# A minibinder against an OmpR/PhoB-type domain

The target is an OmpR/PhoB-type domain-containing protein from Pseudomonadota.

Target sequence: MGLNPQQLLAFGRFRLDTSRGLLYRDGAPVTLGSRARVLLVLLVERAGEVLSHRELERAVWPRAVDGSNLRAQVIRLRRALDDGEEGRRYIANVARRGYSFVGEVERVSMG

Starting binder: EEEEEEFDDLTASQLEAFVKDFEENWDDVTEADKKLYEALKEAAKKNKAARKVLVEADERIEARLRAAQ

Backbone model:
């Protein structure tokens, strides 16, 4: 029994299933590591908000982990989204504040 | 769960975004970020455009690392 309705967030050519952390580009799945999935969901769900480095670290790594690296996960997300290419902007660095998802996000139904 | 990924195919634009983030948010830079920076420099040796980005930034970043000691 599905307890949560399926939710898709759409931005550009991407769709994100927030309940499972699954990303699709033009309908085809995009591979993401588990930490990158958590990070992307958080950023897209709170699109337009500036999330601090520490807030994001705590969400992605709720227990302290040696070698955890938020900036590496941001690099991986930017690669998966082709961020910064051909004028596309999705994950913005907000100097001295944190990161923000600046893509235009719409909620859509699983069709 | 830990993942290890190789950064050999990063574009110059993606590396510029990292360098800008690193410099603009210096107060949040961790030891893991410093290790990431070193790994990116090593990976960039295989990519001429990426190498140029990091060579141009390296003097500034290394100066900051020494000043923080």
């Amino acid at each position: 029994m599905g307890l949560n309705p399926q939710q898709l967030l759409a931005f550009g050519r991407f769709r994100l299933d927030t309940s499972r952390g699954l990303l699709y580009r033009d309908g085809a799945p995009v591979t993401l590591g588990s930490r990158a999935r958590v990070l992307l969901v958080l950023l897209v769900e709170r699109a337009g908000e500036v999330l601090s480095h520490r807030e994001l670290e705590r969400a992605v790594w709720p227990r302290a982990v040696d070698g955890s690296n938020l900036r590496a996960q941001v690099i991986r997300l930017r690669r998966a989204l082709d961020d910064g290419e051909e004028g596309r902007r999705y994950i913005a660095n907000v100097a001295r504040r944190g990161y923000s998802f600046v893509g235009e996000v719409e909620r859509v139904s699983m069709g | 769960e830990e993942e290890e990924e190789e950064f050999d195919d990063l574009t110059a634009s993606q590396l510029e975004a990292f360098v800008k983030d690193f410099e603009e948010n210096w107060d949040d830079v961790t030891e893991a970020d410093k290790k990431l920076y070193e790994a990116l420099k090593e990976a960039a040796k295989k990519n001429k455009a990426a190498r140029k980005v990091l060579v141009e930034a390296d003097e500034r970043i290394e100066a900051r690392l020494r000043a923080a000691q």

Every structure and outcome here is a computed prediction, and none rests on a binding measurement.

## The second helix and its neighbours

In the first round, introducing Phe18→Trp + Thr30→Asp + Ala32→Pro into the binder sharply lowers its predicted affinity. Phe18, on the second helix, originally rests against the target's Arg71 and Ile75. Ala32, on the third, hydrogen-bonds through its backbone to the target's Asn69, while Thr30 sits in a loop with no lasting contact. The variant cannot be placed reliably. Tryptophan may be too bulky and proline may disturb the backbone, but the substitutions cannot be separated. The starting design remains the running best.

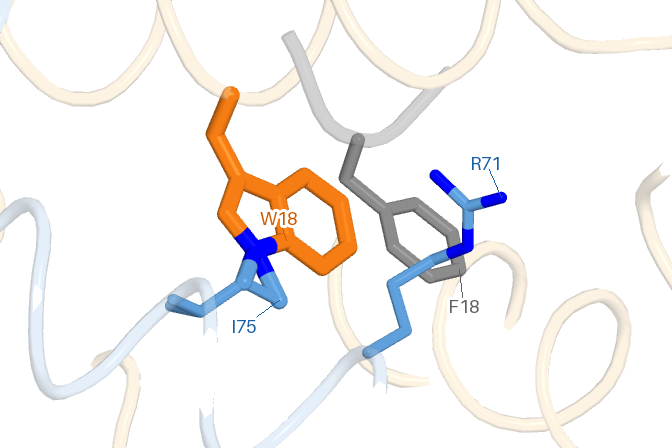
Phe18→Trp beside the target's Arg71 and Ile75, with the old side chain gray, the new one orange and target residues blue. Dashes in these pictures mark polar contacts in a single prediction; some don't hold up in repeat predictions, and the text doesn't count them.

Grafting Glu5→Asn + Gln14→Glu onto the running best improves its modelled grip, and both are carried forward. Position 5, in the first helix, makes no steady contact either way. Gln14, in the second, lies along the target's Arg79, and glutamate keeps that contact while adding a salt bridge. The same reach with a complementary charge is the likeliest source of the gain, though it is not isolated. Elsewhere, the binder's Glu24 gains a backbone hydrogen bond to the target's Arg96, while some packing against Ile75 and Arg76 is lost.

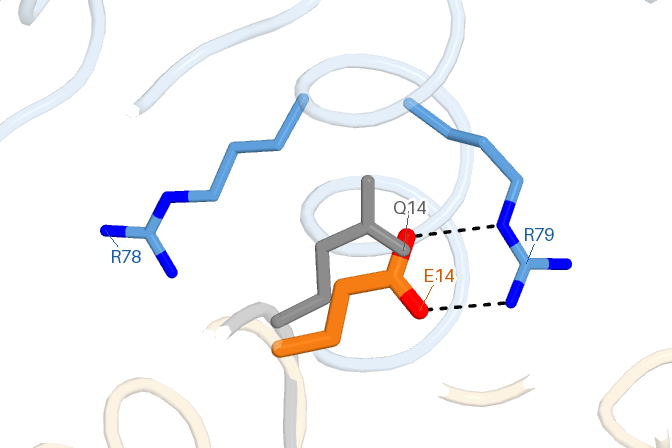
Gln14→Glu with the target's Arg78 and Arg79.

Think of Asp21→Gln as a large downgrade to predicted binding. In the running best, this second-helix aspartate forms a salt bridge with the target's Arg78, lies against Asn93 and Tyr99, and hydrogen-bonds to the tyrosine. With glutamine, no dependable binding mode emerges. The longer, neutral side chain presumably cannot replace a compact carboxylate here.

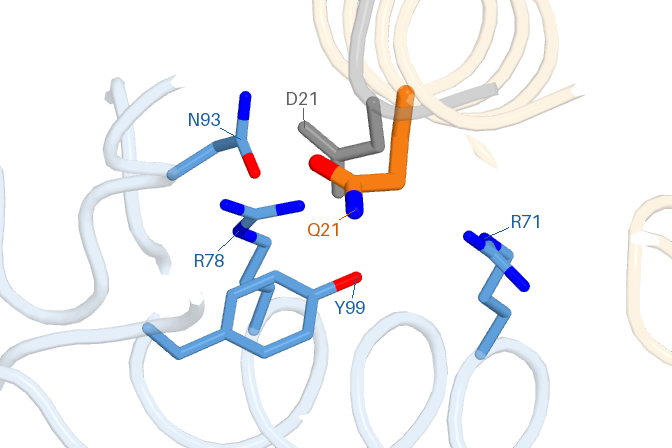
Asp21→Gln, laid onto the earlier design's pose, with the target's Arg71, Arg78, Asn93 and Tyr99.

The complex formed with the binder bearing Glu3→Leu + Asp8→Arg + Asn25→Asp is predicted to be tighter, and this becomes the running best. Leu3, in the first helix, only grazes the target's Arg76, and loop position 8 stays out of steady contact. The clearest change is on the second helix, where Asn25 hydrogen-bonds to the target's Asn93 and the backbone of Arg96. Aspartate keeps these bonds and trades a backbone hydrogen bond to Arg71 for packing and a salt bridge.

That added charge plausibly helps, but the credit is shared, since the binder's Phe7 and Phe18 also recover their contacts with the target's Arg76 and Ile75, respectively. The Glu24 backbone bond disappears, as does a contact between the binder's Asp28 and the target's His53.

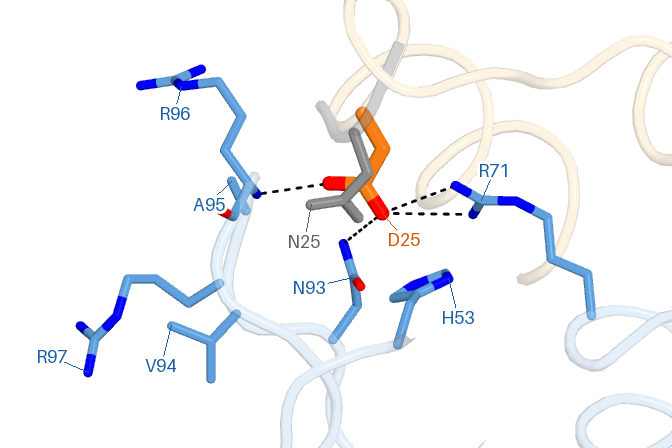
Asn25→Asp with the target's His53, Arg71 and the stretch from Asn93 to Arg97.

## The acidic side chains facing Arg71, Arg79 and Asn93

Set against the running best, Glu14→Val + Asp33→His comes out far worse in predicted binding. Glu14 pairs with the target's Arg79, while Asp33, on the third helix, pairs with Arg71 and hydrogen-bonds to Asn69. The variant's position on the target is uncertain. Neither replacement is negatively charged, so losing either salt bridge could be responsible.

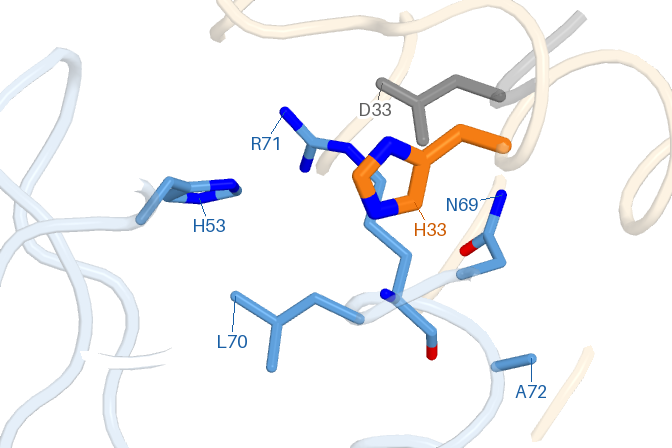
Asp33→His, laid onto the earlier design's pose, among the target's His53, Asn69, Leu70, Arg71 and Ala72.

On a quick look, Glu14→Leu + Glu24→Leu seems to hurt modelled binding badly. Leucine could lie along an arginine's aliphatic stem, but it can reproduce neither Glu14's salt bridge to the target's Arg79 nor Glu24's hydrogen bond to Asn93. No convincing complex forms. The second helix appears to need polar groups in at least one of these places.

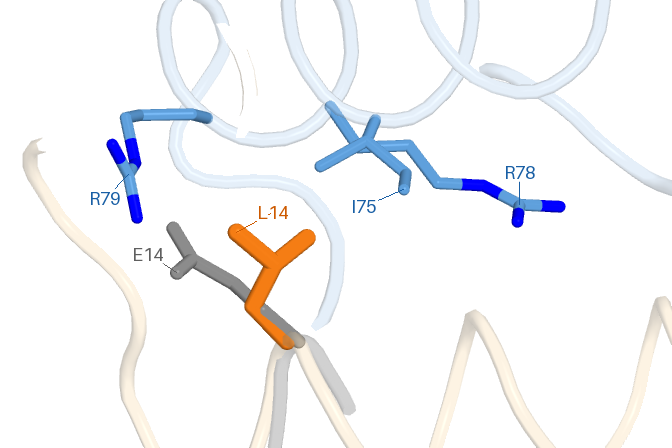
Glu14→Leu, laid onto the earlier design's pose, near the target's Ile75, Arg78 and Arg79.

Introducing Asp25→Glu + Leu36→Ile lowers predicted affinity steeply. Asp25 links the target's Arg71, Asn93 and Arg96, and Leu36, on the third helix, nestles against Arg71 and Ala72. Although both substitutions are conservative, the variant finds no reliable placement. An extra methylene may push the carboxylate past its partners, or isoleucine's branch near the backbone may spoil the fit.

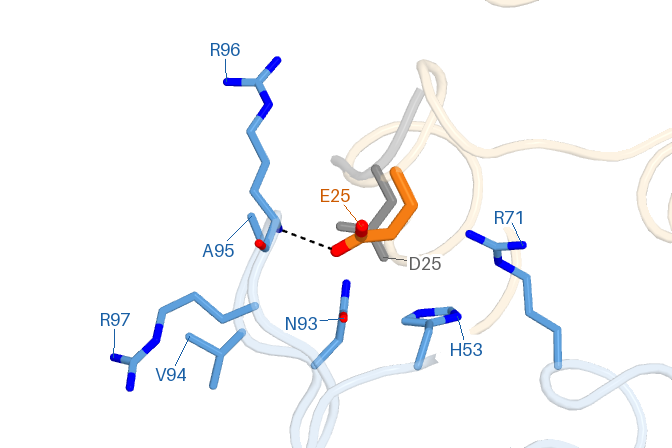
Asp25→Glu with the target's His53, Arg71 and residues Asn93 through Arg97.

Grafting Asp25→Arg alone onto the running best greatly loosens its computed grip. The aspartate's salt bridge and hydrogen bonds vanish, and the arginine merely brushes the target's Arg96. The binder shifts, also breaking the links from its Asp9 to the target's Arg79 and from its Glu24 to Asn93. A long, positive side chain probably suits this arginine-lined site in neither size nor charge.

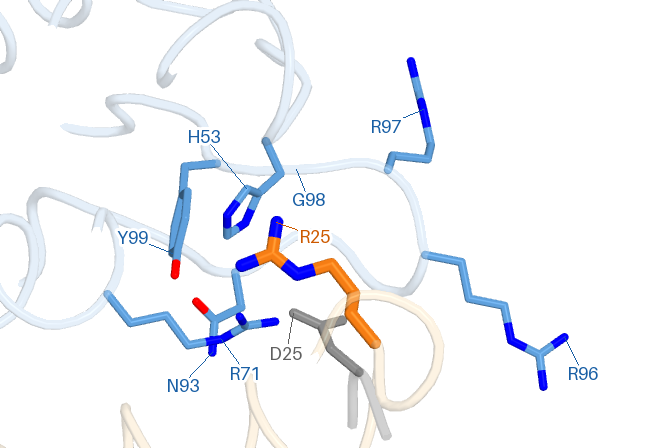
Asp25→Arg with the target's His53, Arg71, Asn93, Arg96, Arg97, Gly98 and Tyr99.

## The first helix and loop, opposite Ile75 to Arg79

Think of Leu10→Ile as a neutral substitution for predicted binding, and it is not kept. This loop leucine only skims the target's Ile75 and Arg79, and isoleucine skims Arg79 alone. The binder's Asp21 and Asp25 gain backbone hydrogen bonds to the target's Arg71, while Asp25 loses its salt bridge and Glu14 its packing against Arg79. With position 10 so lightly engaged, either hydrophobic shape seems acceptable.

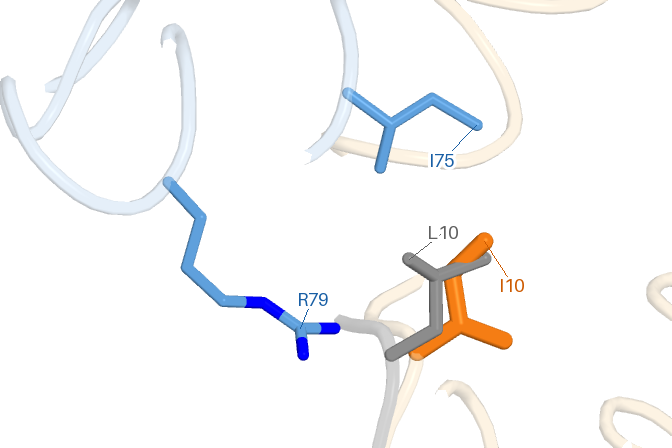
Leu10→Ile beside the target's Ile75 and Arg79.

With Glu6→Asp + Leu10→Ala + Glu14→Lys, the complex is predicted to be much looser than with the running best. Glu6, in the first helix, forms a salt bridge with the target's Arg76, which aspartate may be too short to keep. Alanine trims the hydrophobic side chain near Ile75, and lysine puts a positive charge where glutamate pairs with Arg79. Charge reversal is an obvious suspect, but without a trustworthy structure or separate variants it stays a suspicion.

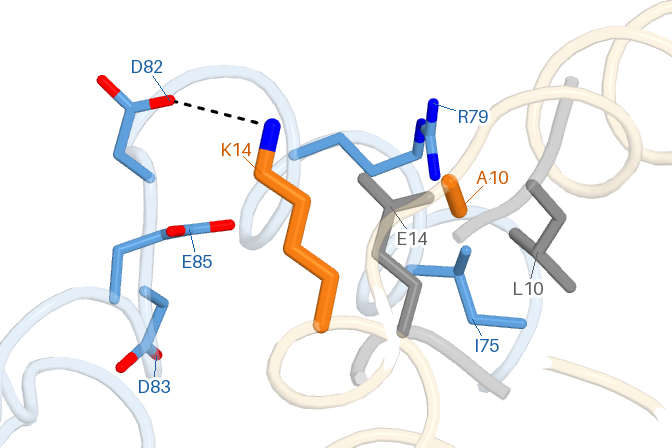
Glu14→Lys + Leu10→Ala with the target's Ile75, Arg79, Asp82, Asp83 and Glu85.

Compared with the running best, Glu6→Ile is worse in modelled binding. Isoleucine gives up the salt bridge to the target's Arg76, settling instead against Ala72, Ile75 and Arg76, with a backbone hydrogen bond to Arg79. Meanwhile the binder's Phe7 loses contact with Arg76 and its Asp9 parts from Arg79. The new hydrophobic contacts apparently do not repay the loss of charge and the rearrangement.

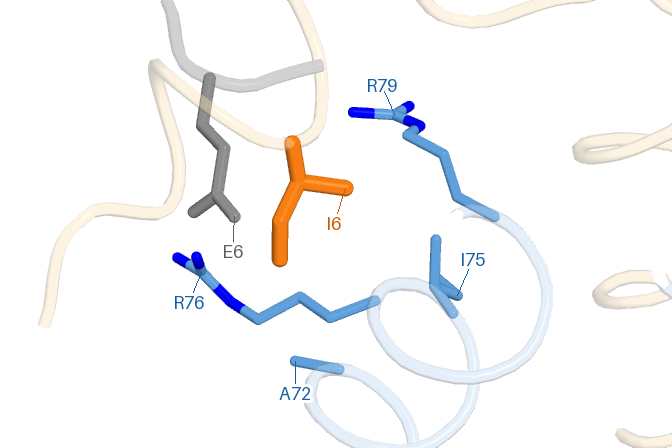
Glu6→Ile with the target's Ala72, Ile75, Arg76 and Arg79.

At a glance, Asp9→Glu + Leu10→Asp looks very damaging to predicted binding. Asp9 forms the loop's salt bridge to the target's Arg79, and Leu10 lies lightly on Ile75 and Arg79. The variant does not dock convincingly. A carboxylate beside nonpolar Ile75 may be costly, though lengthening residue 9 could also matter.

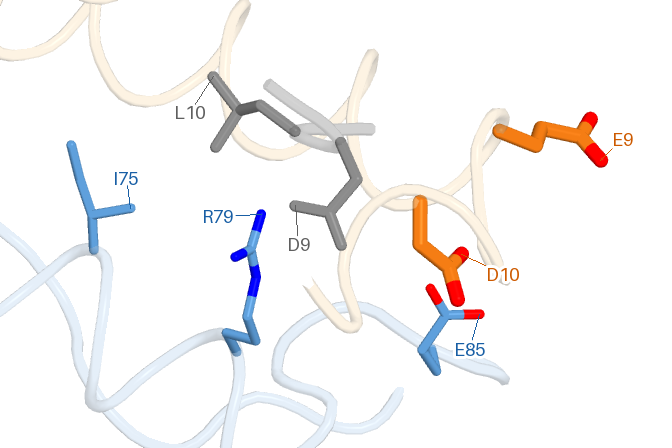
Asp9→Glu + Leu10→Asp, laid onto the earlier design's pose, near the target's Ile75, Arg79 and Glu85.

Introducing Asp9→Gly raises predicted affinity substantially, making this the new running best. The salt bridge to the target's Arg79 goes, and glycine makes no steady contact of its own. Next door, however, the binder's Leu10 now sits firmly against Ile75 and Arg79. Glycine allows backbone angles that other residues disfavor, so it probably lets the loop seat the leucine better. The lost salt bridge may be dispensable because the binder's Glu14 already pairs with the same arginine.

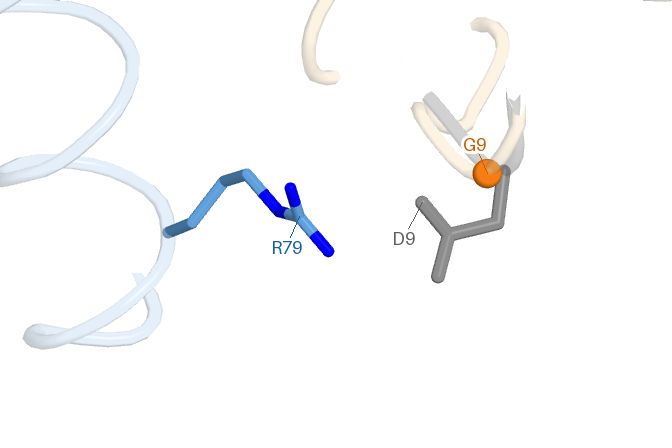
Asp9→Gly near the target's Arg79.

## The contacts around Ala72, Arg78 and Asn93

Grafting Glu6→Met + Asp21→Gln onto the running best severely weakens its modelled grip. The pair removes the charges that meet the target's Arg76 and Arg78, and no credible arrangement remains. Glutamine at 21 is already harmful alone in the earlier round and may suffice to explain this, leaving methionine's effect unknown.

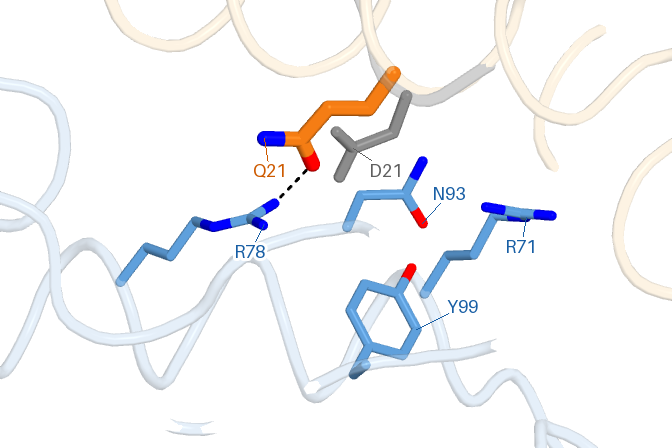
Asp21→Gln with the target's Arg71, Arg78, Asn93 and Tyr99.

Think of Leu36→Phe as a major downgrade to computed binding. Leucine fits against the target's Arg71 and Ala72, whereas the ring leaves Arg71 and touches Asn69, Ala72 and Ile75. The binder's Leu10 loses its hold on Ile75 and Arg79, and its Leu40 loses Ile75. The larger side chain seems to win its contacts by displacing the other leucines.

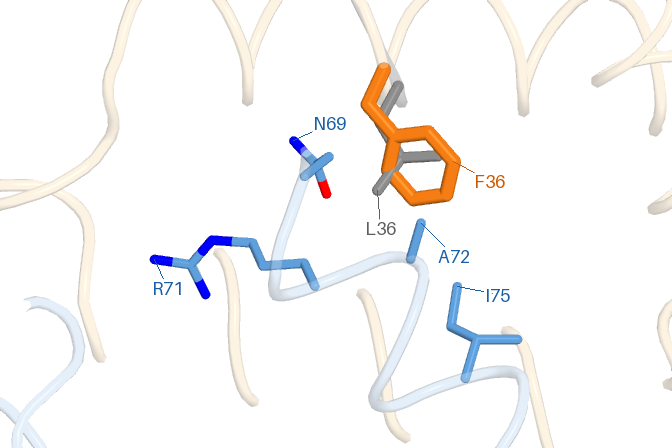
Leu36→Phe with the target's Asn69, Arg71, Ala72 and Ile75.

The complex with the binder bearing Asp21→Thr is predicted to be far looser than with the running best. Threonine is small and polar, but it cannot reproduce aspartate's salt bridge to the target's Arg78, and the variant has no well-defined position on the target. Since both a longer neutral residue and a compact one fare badly, the negative charge is probably what matters.

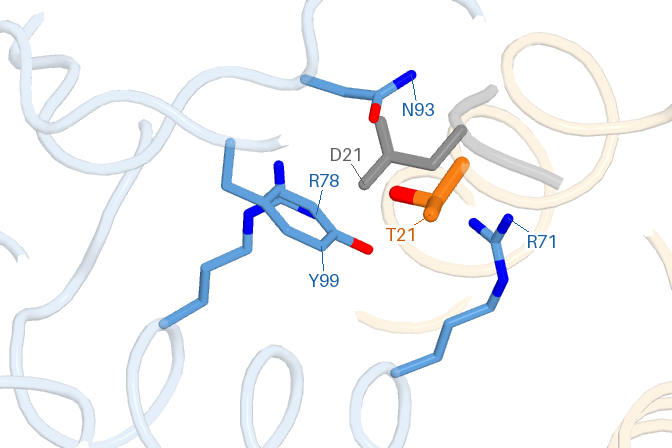
Asp21→Thr, laid onto the earlier design's pose, with the target's Arg71, Arg78, Asn93 and Tyr99.

## The whole interface

The best design overall is the one from the Asp9→Gly round, carrying Glu3→Leu + Glu5→Asn + Asp8→Arg + Asp9→Gly + Gln14→Glu + Asn25→Asp. Its interface is modelled with confidence, and it is predicted to bind far better than the starting design.

Final binder: EELENEFRGLTASELEAFVKDFEEDWDDVTEADKKLYEALKEAAKKNKAARKVLVEADERIEARLRAAQ

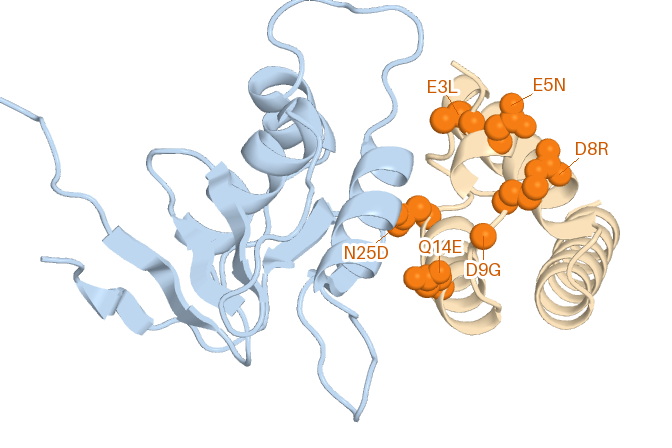
The final complex, with the target pale blue, the binder pale orange and side chains that differ from the start as orange spheres.

The predictions favor acidic binder side chains matched to the target's arginines: Glu6 to Arg76, Glu14 to Arg79, Asp21 to Arg78, and Asp25 and Asp33 to Arg71. Single substitutions support this at positions 6, 21 and 25, while the evidence at 14 and 33 comes from combinations. The binder's Glu24 and Asp25 add hydrogen bonds to the target's Asn93, and its Asp33 and Ala32 backbone do the same at Asn69.

They also favor a close hydrophobic fit over the target's Ala72 and Ile75 and the neighbouring arginines, supplied by the binder's Phe7, Leu10, Phe18, Leu36 and Leu40. Glycine at 9 appears to help that fit more than an extra salt bridge would. What they disfavor is a neutral residue at 21, arginine at 25, isoleucine at 6 and an aromatic ring at 36, along with, less certainly, hydrophobic or positive side chains at 14.